Engineer: The target is a toxin from Actinomycetota, possibly just one domain of it: MRPQWGEVWWCDTVTAGRRPCVVLSRNAAISRLDKVLVVPATTTVRGLESEVELDPDHDAVPRWCVLNLDTPEVLPRSAFSERVGSLSFDRMQQVCRALAAAVDCR

The starting nanobody, numbered sequentially along its chain, is: QVQLQESGGGLVQAGGSLRLSCAASGNTSIIDQVGWYRQAPGKEREFVAGITATGTRYADSVKGRFTISRDNAKNTVYLQMNSLKPEDTAVYYCAAFIDGEPDAYWGQGTQVTVSS

Predicted complex (target, then binder):
Amino acid sequence: MRPQWGEVWWCDTVTAGRRPCVVLSRNAAISRLDKVLVVPATTTVRGLESEVELDPDHDAVPRWCVLNLDTPEVLPRSAFSERVGSLSFDRMQQVCRALAAAVDCR
Amino acid sequence: QVQLQESGGGLVQAGGSLRLSCAASGNTSIIDQVGWYRQAPGKEREFVAGITATGTRYADSVKGRFTISRDNAKNTVYLQMNSLKPEDTAVYYCAAFIDGEPDAYWGQGTQVTVSS
């Protein structure tokens, strides 16, 4: 099964073990490349503009968590094990704004 | 391995209060997050409140009425439920989440019944 933009998957991350991760790569890139850009979920809150809070009441995540767009990872498809669901379009817009902040594109 | 035991449920009239407890035992030092969930008859289990090292979170339906807290010395997480409504009637479960593990450890649940 191929991950798609805006989906949440359990992934084996490089730095932090197995975590829910949000797919940032556009679908066109995923279909052509071995690697997928993701942001792993964490419970560490730093108060940064690059952070997006997710919760299981509104989002397809198994528990409360934070995405820190300062720490994305590139993972091979083999790191993706189980699809959790998809974030809403509005939530992905928040993620995109946080990523723009993380890379100083504003 | 972690074991959880809920307590404090019961029958209460609308507008009343209850405090639920979730006592954790076993390897409790590895718990990353504790949450309260509830399941009403014929409905799916839903998130109520969660607590991590950095803060607390609440479902919209309970904000301002419920408070999650913890006592680390007793390895116990509490859910103070105020201004209870009949729609709060459910079996309440606590769940412990371990960093890197996809599945939670669940308690057996405690019944909360709110009569009008």

Analyst: All structures and binding outcomes here are computed predictions, and none has been measured.

Engineer: What happens with valine in place of the binder's Pro102, which rests against the target's Trp10 and Arg18 from CDR3?

Analyst: The swap is predicted to be damaging, and no reliable binding pose emerges. Proline's ring probably both fits that surface and restrains the loop.

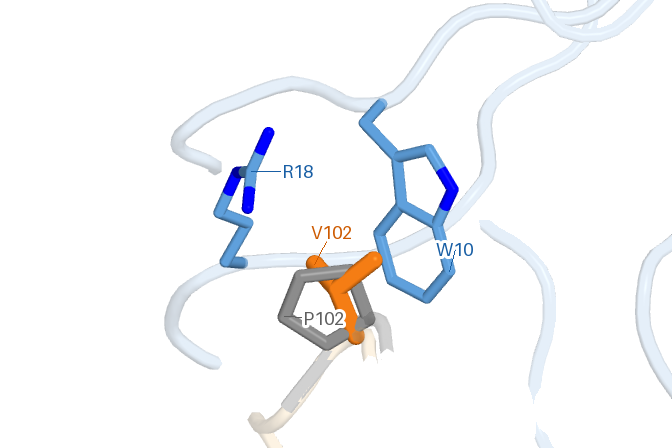
Valine (orange) in place of Pro102 (gray), overlaid on the earlier pose, with target Trp10 and Arg18 in blue. In every panel, a dashed line is a polar contact in that particular model; the discussion ignores those that don't recur across predictions.

Engineer: Phe97, also in CDR3, lies against the target's Arg63. What about tryptophan?

Analyst: The prediction is that it is damaging, with the binder's placement left uncertain. Either ring can stack with arginine, so the larger one may simply fit poorly.

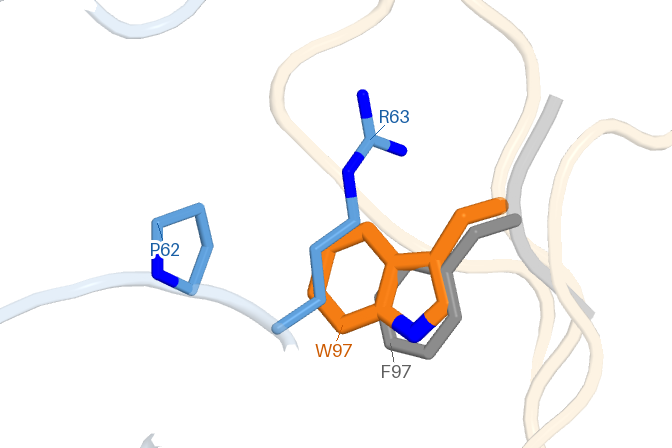
Tryptophan in place of Phe97, beside target Pro62 and Arg63.

Engineer: In CDR1, Gln33 touches the target's Arg63 and Trp64 and hydrogen-bonds to the Trp64 backbone. And glutamate there?

Analyst: That is predicted to be damaging, and the complex becomes doubtful. Glutamate has a similar shape but cannot donate a hydrogen bond, which the target's backbone may require.

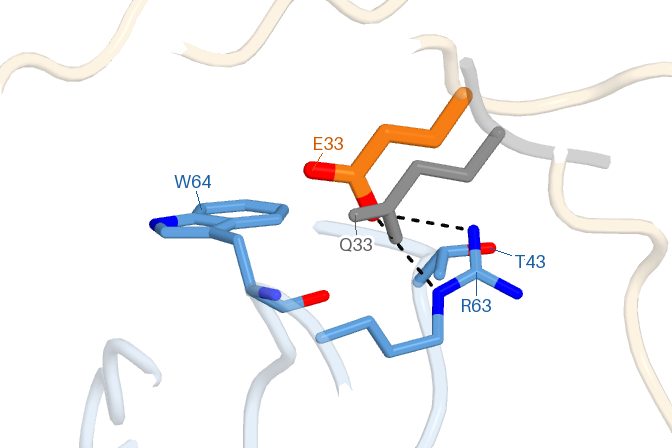
Glutamate in place of Gln33, near target Thr43, Arg63 and Trp64.

Engineer: Asp99 in CDR3 forms a salt bridge with the target's Arg19. How does threonine fare?

Analyst: Threonine is predicted to be damaging and yields no dependable pose. The likely loss is a precisely placed carboxylate.

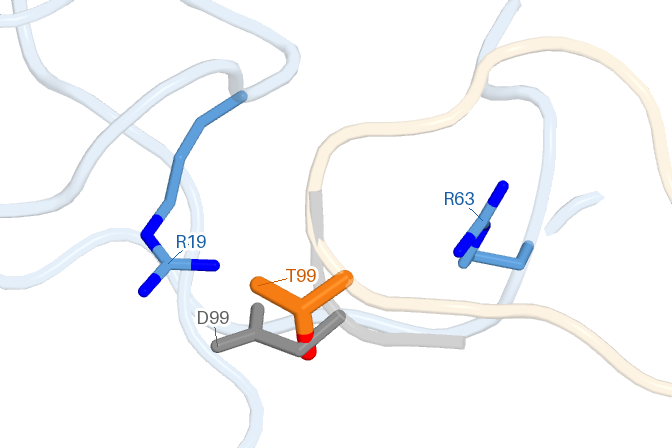
Threonine in place of Asp99, near target Arg19 and Arg63.

Engineer: Suppose phenylalanine goes in place of Asp32, the CDR1 residue hydrogen-bonded to the target's Thr43.

Analyst: The predicted effect is damaging, with no clear docking arrangement. A bulky nonpolar ring presumably cannot stand in for that polar link.

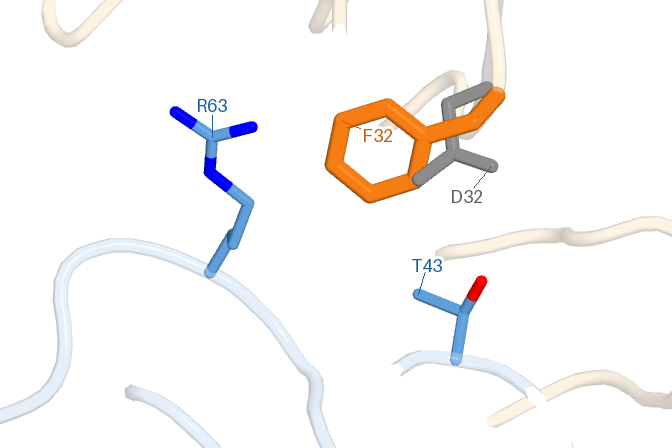
Phenylalanine in place of Asp32, near target Thr43 and Arg63.

Engineer: Back at Asp99, the partner of target Arg19, what does tyrosine do?

Analyst: It too is predicted to be damaging, leaving the pose unresolved. Tyrosine could in principle stack on arginine, but that seems no substitute for a short acidic side chain.

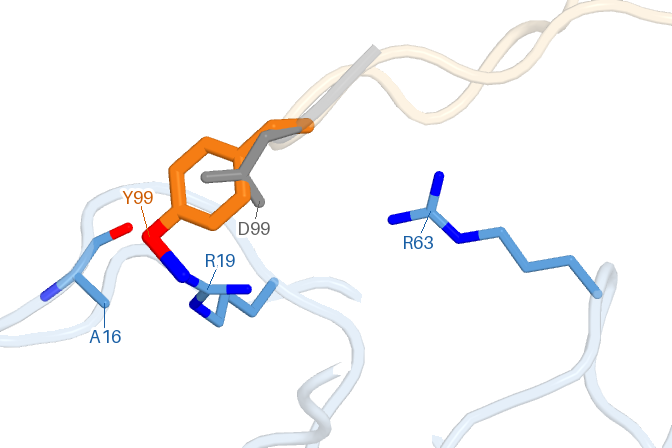
Tyrosine in place of Asp99, near target Ala16, Arg19 and Arg63.

Engineer: And leucine in place of Phe97, against the target's Arg63?

Analyst: Leucine is predicted to be damaging, and no trustworthy complex results. Taken with tryptophan, this suggests the site wants a flat ring of phenylalanine's size.

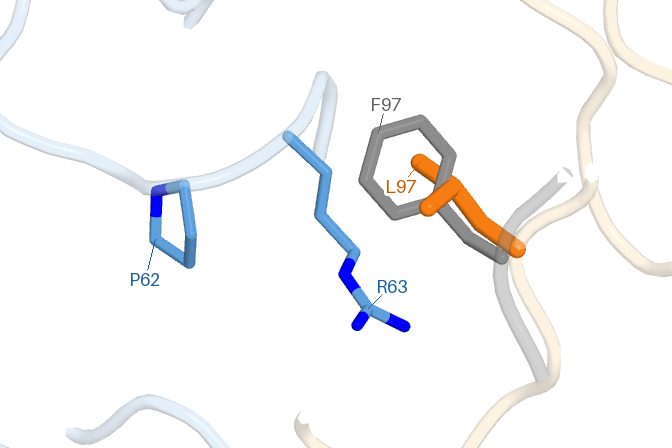
Leucine in place of Phe97, beside target Pro62 and Arg63.

Engineer: Thr54 in CDR2 hydrogen-bonds to the backbone of the target's Thr43. What about isoleucine?

Analyst: This design's swap is predicted to be damaging, with the binding mode in doubt. Isoleucine keeps the branched shape but lacks the hydroxyl, which is probably what matters.

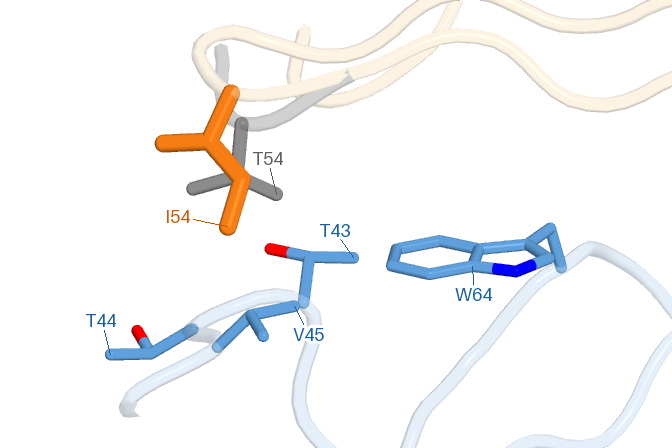
Isoleucine in place of Thr54, overlaid on the earlier pose near target Thr43, Thr44, Val45 and Trp64.

Engineer: Nearby, Thr52 sits against the target's Thr43 and Trp64. What does serine do there?

Analyst: Serine is predicted to be advantageous, and this design becomes the incumbent. Ser52 only grazes Trp64, so added contact at this position is not the explanation. Dropping a methyl group may let neighbouring residues settle better.

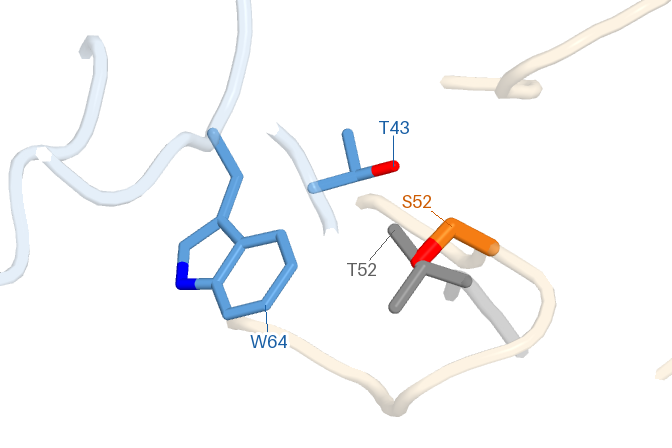
Serine in place of Thr52, beside target Thr43 and Trp64.

Engineer: With Ser52 present, how does valine fare in place of Pro102, still against target Trp10 and Arg18?

Analyst: Here it is predicted to be severely damaging, again without a credible pose. The apparent need for proline holds in both backgrounds.

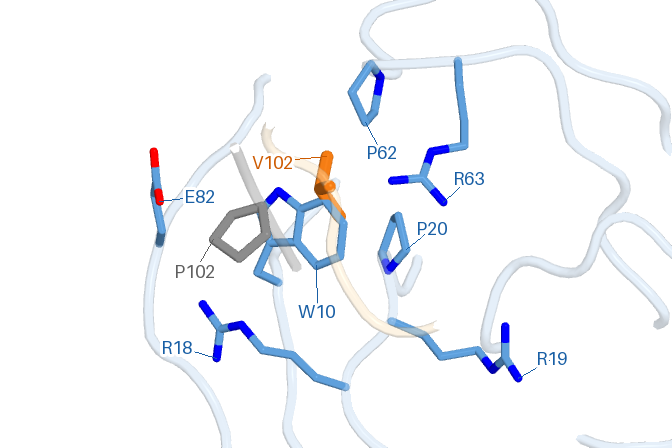
Valine in place of Pro102, overlaid on the earlier pose near target residues including Trp10, Arg18 and Arg19.

Engineer: What about glutamate in place of Asp99, in the salt bridge to target Arg19?

Analyst: Glutamate is predicted to be damaging, and the binder cannot be placed with confidence. Charge alone is apparently insufficient, since one extra methylene may put the carboxylate out of position.

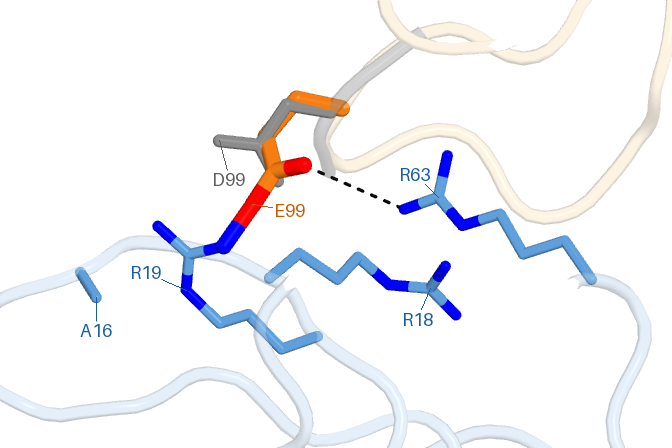
Glutamate in place of Asp99, near target Ala16, Arg18, Arg19 and Arg63.

Engineer: In the incumbent, Gly100 of CDR3 makes a backbone-to-backbone hydrogen bond with the target's Arg18. And glutamine there?

Analyst: The swap is predicted to be severely damaging, and no convincing pose remains. Glutamine has the same backbone bonding groups, so the loop may need glycine's small size or unusual backbone angles.

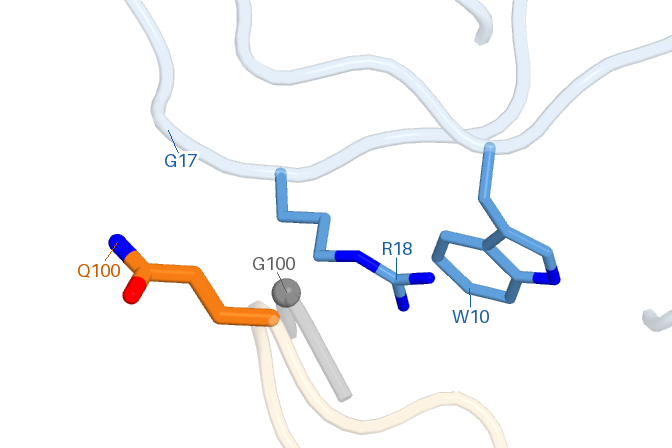
Glutamine in place of Gly100, near target Trp10, Gly17 and Arg18.

Engineer: Arg57 in CDR2 forms salt bridges with the target's Glu53 and Asp55 and leans on Asp55 and Trp64. What if it becomes valine?

Analyst: Valine is predicted to be very damaging, leaving the arrangement uncertain. Short and uncharged, it probably can neither pair with the acids nor cover the tryptophan.

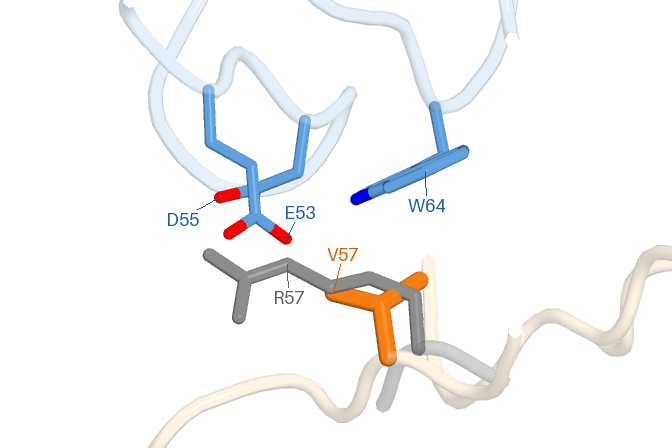
Valine in place of Arg57, near target Glu53, Asp55 and Trp64.

Engineer: Its neighbour Tyr58 has no consistent contact with the target. What does glutamate do?

Analyst: It is predicted to be advantageous, so the incumbent now carries Ser52 and Glu58. Glu58 makes no lasting contact either, but the interface shifts elsewhere. The binder's framework Phe47 trades packing against target Asp57 for a backbone hydrogen bond to it, and now touches Asp55.

Meanwhile, binder Gln33 loses contact with target Arg63, binder Tyr37 loses its hydrogen bond to the target's Pro62 backbone, and binder Glu46 approaches the like-charged Asp57. These mixed changes do not clearly explain the gain.

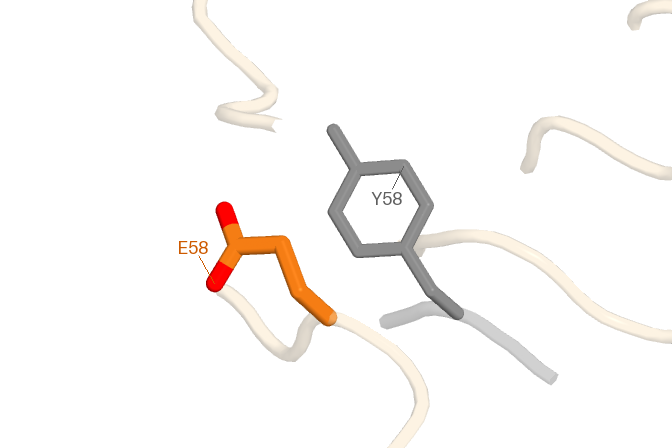
Glutamate in place of Tyr58, with no target residue close enough to be drawn.

Engineer: Thr54 now hydrogen-bonds to the backbone of both Thr43 and Val45 on the target. How about histidine?

Analyst: Histidine is predicted to be damaging. It lies against Thr43 and Thr44 but makes neither hydrogen bond. Elsewhere, binder Asp60 gains a hydrogen bond to target His58 and Pro102 gains contact with Arg18, while Phe47 leaves Asp55 and Gly100 loses its bond to Arg18. As with isoleucine, the missing hydroxyl is the likely cause.

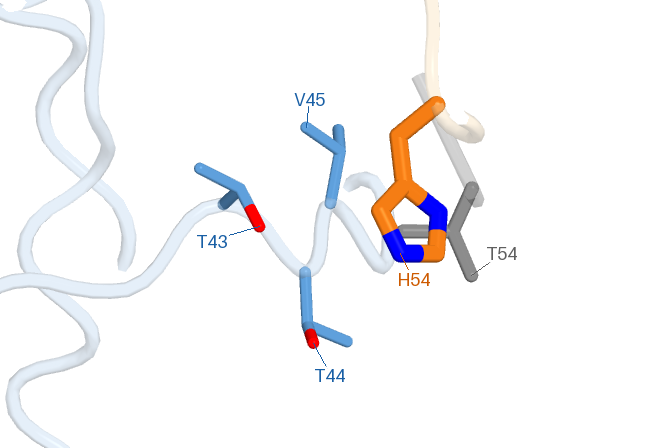
Histidine in place of Thr54, beside target Thr43, Thr44 and Val45.

Engineer: Thr56 in CDR2 only brushes the target's Trp64. What about lysine?

Analyst: Lysine is predicted to be strongly advantageous, making this design the incumbent. Lys56 has only glancing contact with the target's Glu53 and Trp64, too little to explain so large a gain. Its positive charge may suit the acidic patch around Glu53, though no salt bridge appears.

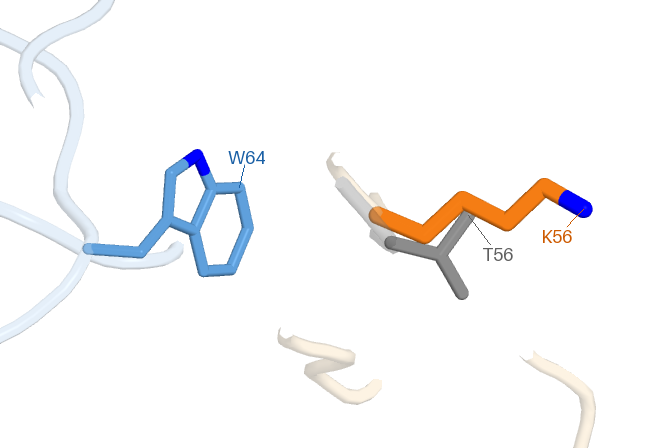
Lysine in place of Thr56, near target Trp64.

Engineer: Which design is best overall?

Analyst: The one carrying Ser52, Lys56 and Glu58. It is predicted to bind far better than the start, with a confidently modelled interface in which Ser52 touches target Thr43 and Trp64 and hydrogen-bonds to the Thr43 backbone.

Its sequence is: QVQLQESGGGLVQAGGSLRLSCAASGNTSIIDQVGWYRQAPGKEREFVAGISATGKREADSVKGRFTISRDNAKNTVYLQMNSLKPEDTAVYYCAAFIDGEPDAYWGQGTQVTVSS

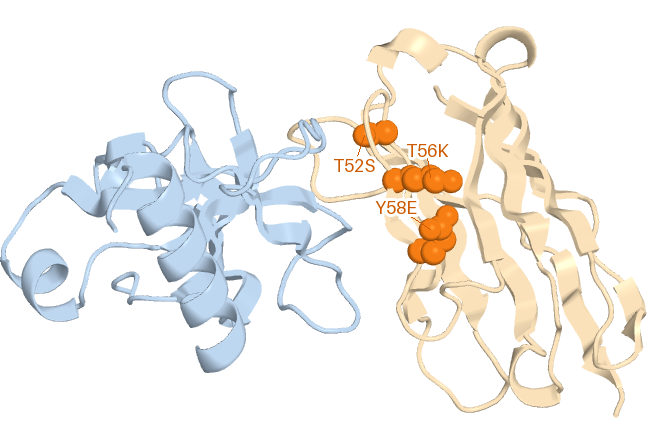
The final complex, with the target pale blue, the binder pale orange and the side chains that differ from the start as orange spheres.

Engineer: So what does this target want from a binder?

Analyst: The predictions favor keeping CDR3's close fit: Phe97 against target Arg63, the short acid Asp99 paired with Arg19, glycine at 100, and Pro102 against Trp10. The target's loop around Thr43 suits small polar partners, namely the binder's Asp32, Ser52 and Thr54. Target Trp64 is met by the amide of Gln33 and by Arg57, which also pairs with the target's Glu53 and Asp55.

They disfavor removing those polar groups, resizing the ring at 97 or lengthening the acid at 99. The predicted gains lie in CDR2, from a smaller side chain at 52 and from charged ones, lysine at 56 and glutamate at 58, where the original residues made little or no contact.